Student: The target is bacterial adenylate kinase: MVHIHVMGASGSGTTSLGHALAERLDIAHLDTDDFFWMPTDPPFTTPRNADERIRLLLEEAARHDGWVLSGSALKWGGPLEPLYDLILFLRIEPGLRMARIRVREIARYGNRIGPGGDMEVKSGEFQEWAASYETAGPEGRSLAAHEQWLDTQTAPVLRLDSSRDIDDLVAEALLHPAITAGAVRRRP

The starting minibinder is: SKVEELREELKRFRKQAGELIEELEEIAKKASGENKKFIKKQIKSVIKMFKKVYKKMKKELKEAEKQ

Structure prediction before any mutation:
Amino acid sequence: MVHIHVMGASGSGTTSLGHALAERLDIAHLDTDDFFWMPTDPPFTTPRNADERIRLLLEEAARHDGWVLSGSALKWGGPLEPLYDLILFLRIEPGLRMARIRVREIARYGNRIGPGGDMEVKSGEFQEWAASYETAGPEGRSLAAHEQWLDTQTAPVLRLDSSRDIDDLVAEALLHPAITAGAVRRRP
Amino acid sequence: SKVEELREELKRFRKQAGELIEELEEIAKKASGENKKFIKKQIKSVIKMFKKVYKKMKKELKEAEKQ
Repeated sequence: MVHIHVMGASGSGTTSLGHALAERLDIAHLDTDDFFWMPTDPPFTTPRNADERIRLLLEEAARHDGWVLSGSALKWGGPLEPLYDLILFLRIEPGLRMARIRVREIARYGNRIGPGGDMEVKSGEFQEWAASYETAGPEGRSLAAHEQWLDTQTAPVLRLDSSRDIDDLVAEALLHPAITAGAVRRRP
Repeated sequence: SKVEELREELKRFRKQAGELIEELEEIAKKASGENKKFIKKQIKSVIKMFKKVYKKMKKELKEAEKQ
């Protein structure tokens, strides 16, 4: 079965596409946020130890013949990289991306990100750093860093504009030879 | 062509922007008290952001159409 990695900037829609693609292929959907973060209140604030992240992710991946991994594992996902059959790299207009991030922050935290809230500073800092994705250097989670990482990968890369309808993105991904060959092999 | 690409980008932007505003409106509908008031203020901020981006995209399209 196929192993697909869907990656891109925060707010590029990797989780939504990953879920839709996995559902269509009837394979597992894995998301890096489930391994990166400890389950705390507020959520998405306490990183898990890096060695633990990759250990748990490899254990869960091994439970499934095929999977789609959505999200970035740029500096901690190395052991999984030889397993990728296809990488989807999502890009989207920065204004849309930042609006998607704002909507997600509101959905996650509500008025805790507003004036005087306990998430005000952390959410503001996150959004500022996310806004620099296209212009920042390669040291962090940036376009430069993602492009450098992609240059090191042997798996084929399909580049997609994630402002398109999710059904159209899934349809295009399903036509890729890395998936088509796997689907044929599974139908005796 | 460059013009056709920019027209498609503008069309997709409008569609995606509308969907995001609808999502925020649904979140506000389910919220109450200070949280609802905060979310409604955020909707106004997001609309202002979209208007700024849309204006920039339209200017770029207008310039491309003159080529």

All structures and binding outcomes here come from computation, not experiment.

On the binder's first helix, Gln16 touches target Leu96 and hydrogen-bonds to Arg100 and Ser163; on its second, Phe38 lies against the target's Gly110–Gly114 loop. Do glutamine 16 to leucine and phenylalanine 38 to threonine make a stronger or weaker binder?

Tutor: Much weaker, by prediction, with no reliable bound arrangement. Leucine cannot make those hydrogen bonds, and threonine probably covers too little of the loop.

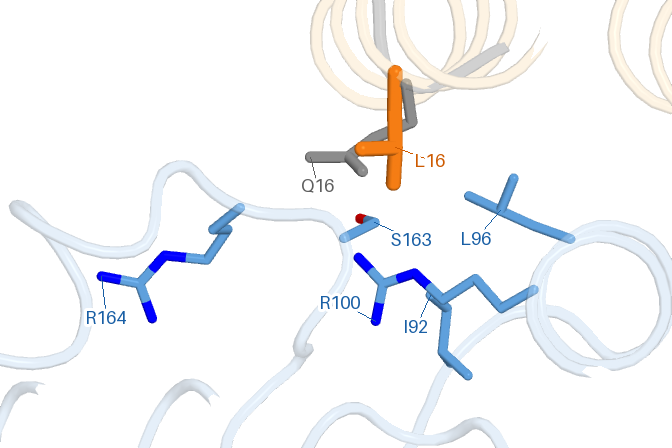
Glutamine 16 to leucine near target Leu96, Arg100 and Ser163, with the old side chain gray, the new orange and target residues blue. Here and below, any dashes link polar atoms that lie close in one sampled model; a bond that most other predictions lack is treated as absent in the text.

Student: Binder Lys15 pairs with target Asp165, Leu24 touches target Val103 and Ile106, and Ile27 meets target Ala107. Are lysine 15 to phenylalanine, glutamine 16 to isoleucine, leucine 24 to phenylalanine and isoleucine 27 to threonine likely to harm binding?

Tutor: Yes, the predicted harm is large. The binder's placement becomes uncertain, perhaps because nonpolar side chains cannot satisfy target Asp165 and Arg100.

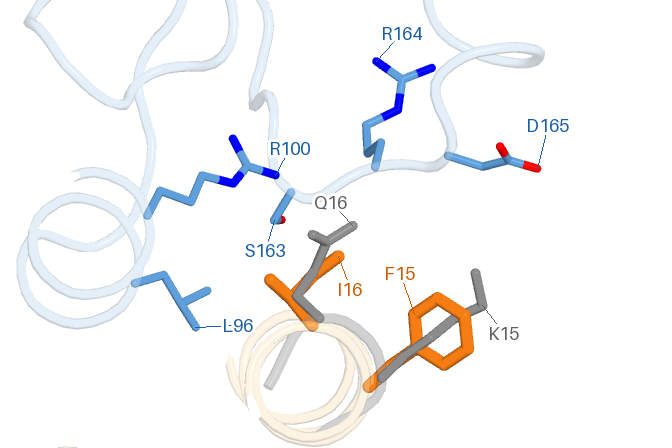
Glutamine 16 to isoleucine and lysine 15 to phenylalanine, near target Arg100 and Asp165.

Student: Binder Phe13 rests on target Leu96. Is complex formation favoured or disfavoured by phenylalanine 13 to tyrosine with leucine 24 to methionine?

Tutor: Disfavoured, in the model. Tyr13 keeps that contact, but Met24 holds only target Val103, losing Ile106. Branched leucine may fit this hydrophobic patch better.

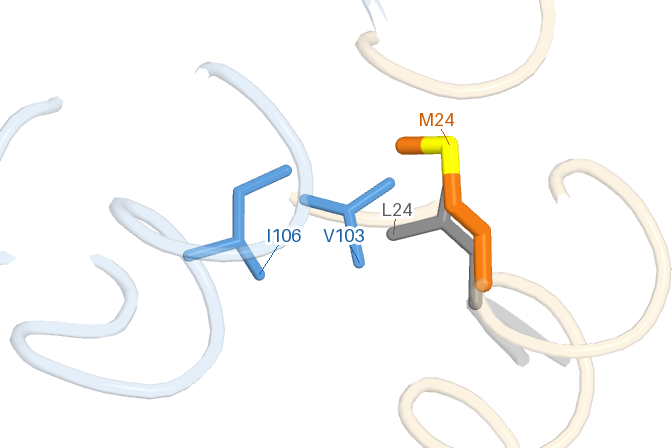
Leucine 24 to methionine, near target Val103 and Ile106.

Student: Binder Glu34 grazes target Asn111, and Phe50 touches target Ala99. Is binding stronger or weaker with phenylalanine 13 to glutamine, glutamate 34 to valine, phenylalanine 38 to histidine and phenylalanine 50 to tyrosine?

Tutor: Far weaker, as computed, and no dependable complex emerges. Making three interface phenylalanines more polar plausibly undermines hydrophobic packing.

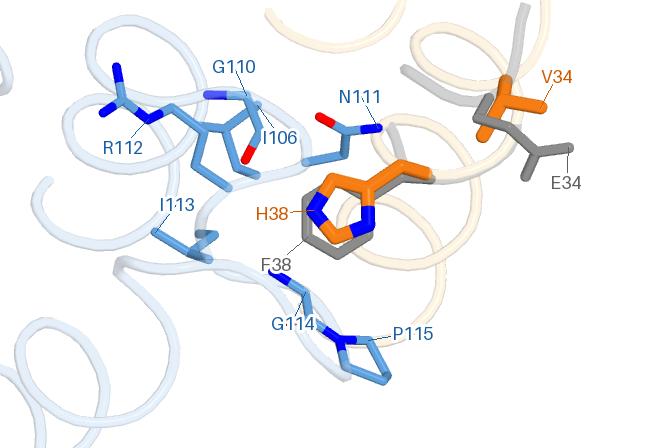
Phenylalanine 38 to histidine and glutamate 34 to valine, overlaid on the earlier design's pose near target Asn111 and Ile113.

Student: Binder Glu23 touches target Val103. Are phenylalanine 13 to tryptophan, glutamate 23 to aspartate, isoleucine 27 to valine and phenylalanine 38 to threonine likely to hurt?

Tutor: Yes, badly, the prediction says, and it gives no trustworthy placement. Three shortened side chains may no longer reach the target. The starting design stays.

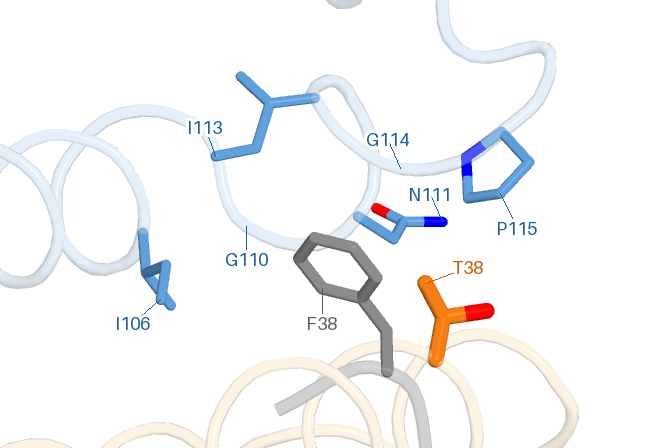
Phenylalanine 38 to threonine, near target Gly110, Asn111 and Ile113.

Student: Do phenylalanine 13 to leucine, beside target Leu96, and phenylalanine 38 to tryptophan, against the target loop, favour or disfavour the complex?

Tutor: They are predicted to favour it, giving the best design so far. Leu13 only brushes target Leu96, while Trp38 keeps the loop contacts and adds target Ile106. Binder Val46, Met49 and Phe50 also gain packing. The larger ring may seat the second helix better, though neither mutation is tested alone.

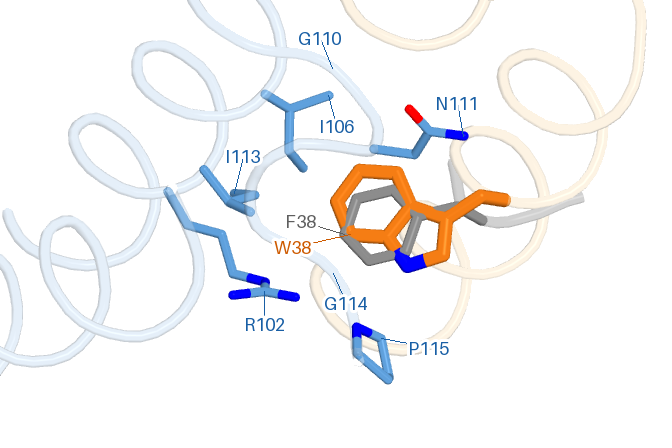
Phenylalanine 38 to tryptophan, near target Ile106, Asn111 and Ile113.

Student: From there, do leucine 24 to asparagine, facing target Val103 and Ile106, and glutamate 34 to leucine, near target Asn111, strengthen or weaken binding?

Tutor: They greatly weaken predicted binding, leaving no credible docking. Burying a polar amide against that hydrophobic patch is the likelier cause.

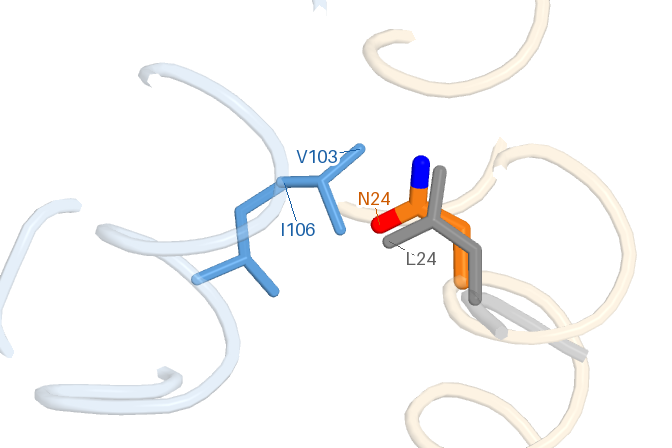
Leucine 24 to asparagine, near target Val103 and Ile106.

Student: Binder Arg12 pairs with target Asp161, while Asn35 and Gln42 hydrogen-bond to target Asn111 and Arg102, respectively. Are arginine 12 to aspartate, glutamine 16 to glutamate, asparagine 35 to tyrosine and glutamine 42 to asparagine likely to be harmful?

Tutor: Yes, harm is expected. Glu16 forms a salt bridge with target Arg100, but position 12 loses its own and puts negative charge near target Asp165 and Asp168. Binder Trp38 also leaves target Gly110 and Asn111 while gaining Pro115. The losses may together outweigh the gains.

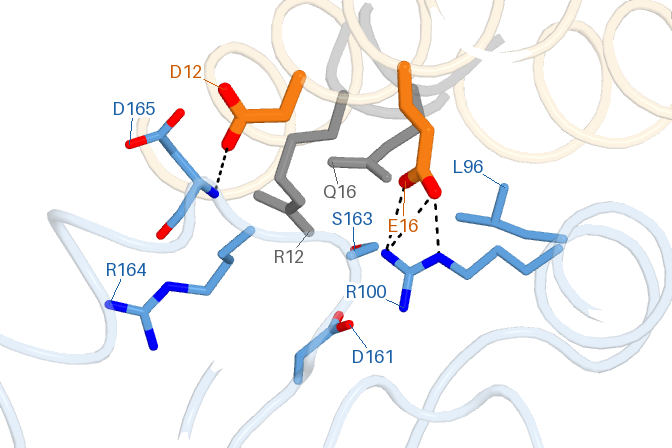
Glutamine 16 to glutamate and arginine 12 to aspartate, near target Arg100, Asp161 and Asp165.

Student: Binder Glu9 and Met57 have no steady target contact. Is the complex favoured or disfavoured by glutamate 9 to lysine, glutamine 16 to glutamate, asparagine 35 to phenylalanine and methionine 57 to tryptophan?

Tutor: Favoured, by prediction, and all four carry forward. Lys9 and Glu16 form salt bridges with target Asp161 and Arg100, respectively. Phe35 covers target Gly110 and Asn111, and Trp57 hydrogen-bonds to target Glu93. Matched charges and added aromatic surface probably outweigh binder Lys15's lost salt bridge.

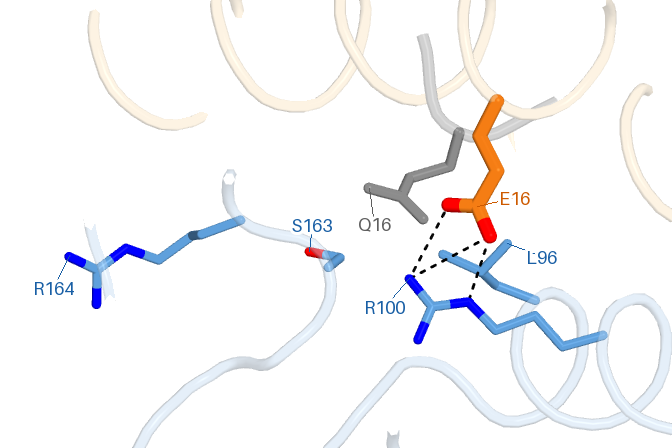
Glutamine 16 to glutamate, near target Leu96 and Arg100.

Student: Binder Arg12 now pairs with target Asp165, Leu20 and Glu23 touch target Val103, and Ser45 hydrogen-bonds to target Arg102. Is the mutant with arginine 12 to aspartate, leucine 20 to serine, glutamate 23 to threonine and serine 45 to isoleucine stronger or weaker?

Tutor: Stronger, as modelled, so it becomes the best design so far. Asp12 hydrogen-bonds to the backbone of target Asp165 despite their like charges, and binder Lys15 regains its bridge. Binder Ile45 and Val46 lie against target Arg102, while Ser20 and Thr23 hardly reach the target. Asp12 also appeared in a poorer mutant, so its effect may depend on context, or the gain may lie elsewhere.

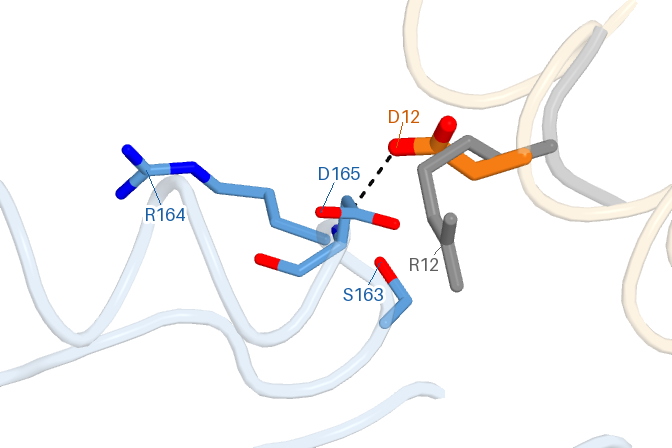
Arginine 12 to aspartate, near target Ser163, Arg164 and Asp165.

Student: Binder Gln42, Val46 and Met49 line the target helix from Met98 to Ile106. Are lysine 9 to arginine, glutamine 42 to methionine, valine 46 to alanine and methionine 49 to lysine likely to harm binding?

Tutor: Yes, a large loss is predicted. Arg9 lacks the salt bridge, Met42 lacks the hydrogen bond, and Ala46 and Lys49 make no lasting contact. Alanine is probably too small, and lysine too polar, for this surface.

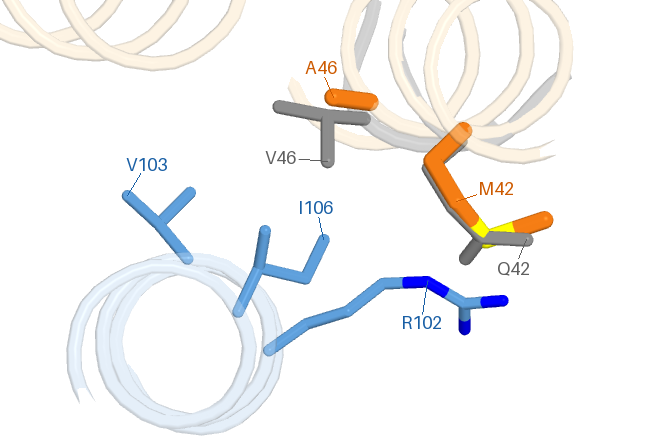
Glutamine 42 to methionine and valine 46 to alanine, near target Arg102, Val103 and Ile106.

Student: Binder Phe35 covers the target loop, and Lys56 pairs with target Glu93. Do phenylalanine 35 to tyrosine and lysine 56 to alanine favour or disfavour the complex?

Tutor: Neither; predicted binding is about unchanged, and they are not kept. Tyr35 adds a hydrogen bond to the backbone of target Asn111, while Ala56 loses the bridge. These effects may cancel, or both may be small.

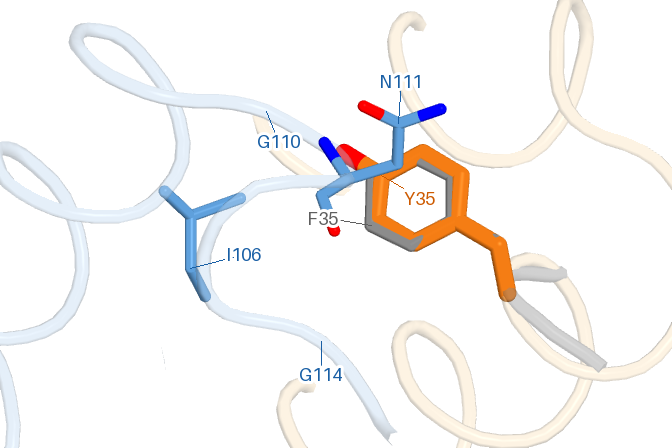
Phenylalanine 35 to tyrosine, near target Gly110 and Asn111.

Student: Binder Arg14 has no steady target partner, and Trp57 touches target Glu93 and Ser163. Is binding stronger or weaker with arginine 14 to lysine and tryptophan 57 to tyrosine?

Tutor: Neither; it is computed to be about on par with the best design so far, which stays. Lys14 remains unengaged, and Tyr57 rests on target Glu93 without the hydrogen bond, suggesting that bond contributes little.

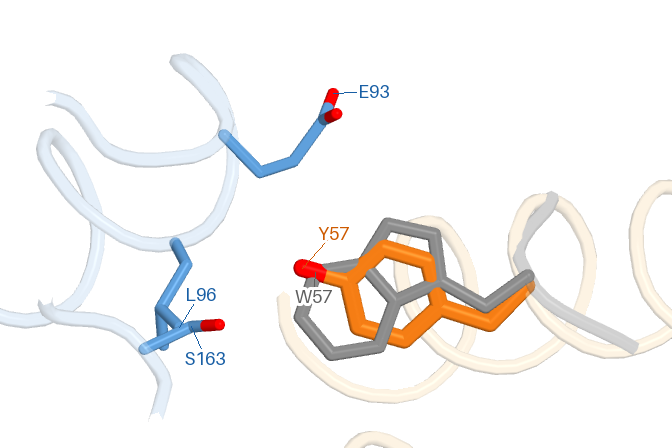
Tryptophan 57 to tyrosine, near target Glu93, Leu96 and Ser163.

Student: Binder Lys9 and Lys15 hold salt bridges, Ser20 grazes target Val103, and Met49 touches target Met98 and Ala99. Are lysine 9 to isoleucine, lysine 15 to arginine, serine 20 to alanine and methionine 49 to leucine likely to hurt?

Tutor: Yes, predicted binding falls. Ile9 finds target Arg164, but both bridges vanish and Leu49 misses target Met98, which probably explains the decline. Arg15 keeps the charge without keeping the contact.

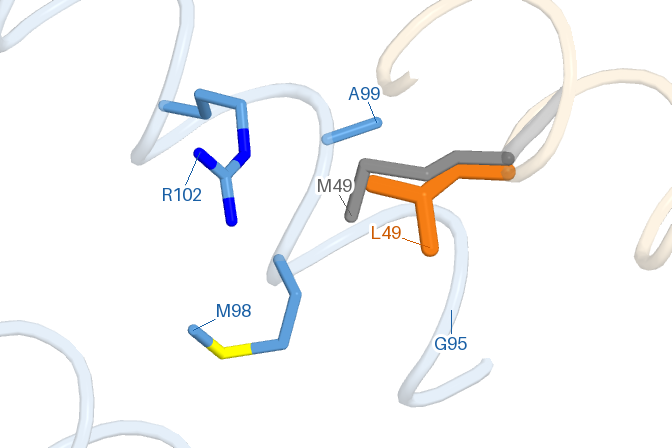
Methionine 49 to leucine, near target Met98 and Ala99.

Student: Binder Lys9, Asp12 and Glu16 engage target Asp161, Asp165 and Arg100, respectively. Is the complex favoured or disfavoured by lysine 9 to proline, aspartate 12 to alanine, glutamate 16 to alanine and phenylalanine 35 to isoleucine?

Tutor: Strongly disfavoured, in the model. Those polar links disappear, and Ile35 touches only target Asn111. Proline may also distort the first helix.

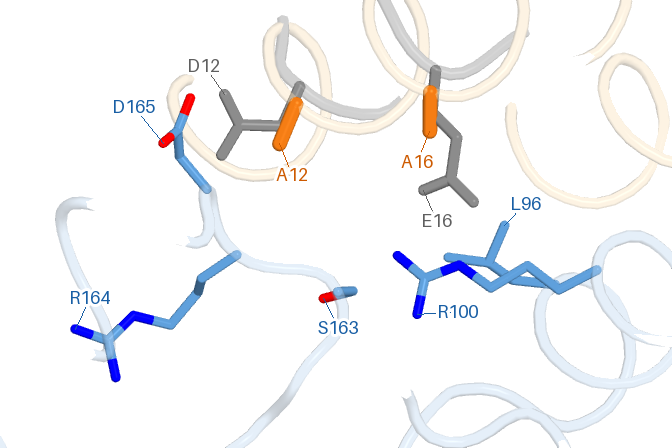
Aspartate 12 to alanine and glutamate 16 to alanine, near target Arg100 and Asp165.

Student: Binder Gln42 and Val46 both contact target Arg102. Do glutamine 42 to serine and valine 46 to isoleucine make a stronger or weaker binder?

Tutor: Neither; the prediction is about level, and they are not kept. Ser42 loses the hydrogen bond, while Ile46 preserves contact with target Arg102 and Val103. Packing at 46 may matter more than that bond.

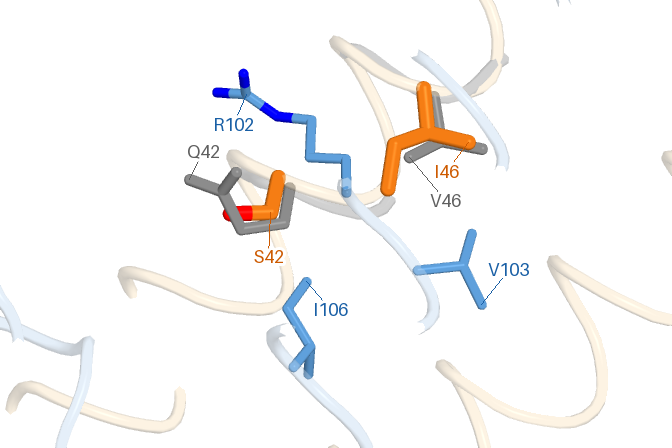
Valine 46 to isoleucine and glutamine 42 to serine, near target Arg102, Val103 and Ile106.

Student: Which design is best overall?

Tutor: The tenth mutant, with a confidently modelled interface and far better predicted binding than the start: SKVEELREKLKDLRKEAGESIETLEEIAKKASGEFKKWIKKQIKIVIKMFKKVYKKWKKELKEAEKQ

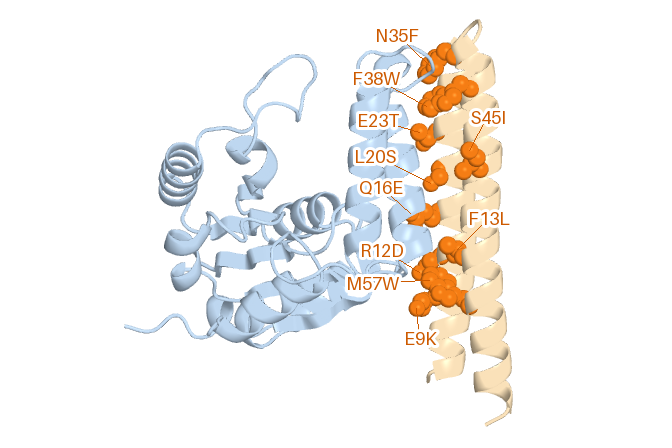
The final complex, with the target pale blue, the binder pale orange and side chains that differ from the start as orange spheres.

Student: What does this target want from a binder?

Tutor: The mutations came in groups, so individual roles are inferred. The predictions favour hydrophobic binder residues along the target helix from Leu96 to Ala107: Leu13, Leu24, Ile27, Ile45, Val46, Met49 and Phe50. Against the following target loop, they favour tryptophan at binder position 38 and phenylalanine or tyrosine at 35. They also favour matched charges, with binder Lys9, Lys15 and Glu16 facing target Asp161, Asp165 and Arg100, respectively.

Binder positions 14, 42, 56 and 57 appear more forgiving. The predictions argue against stripping those three salt bridges, replacing Leu24, shrinking position 38 or 46, putting charge at 49, or placing proline in the first helix.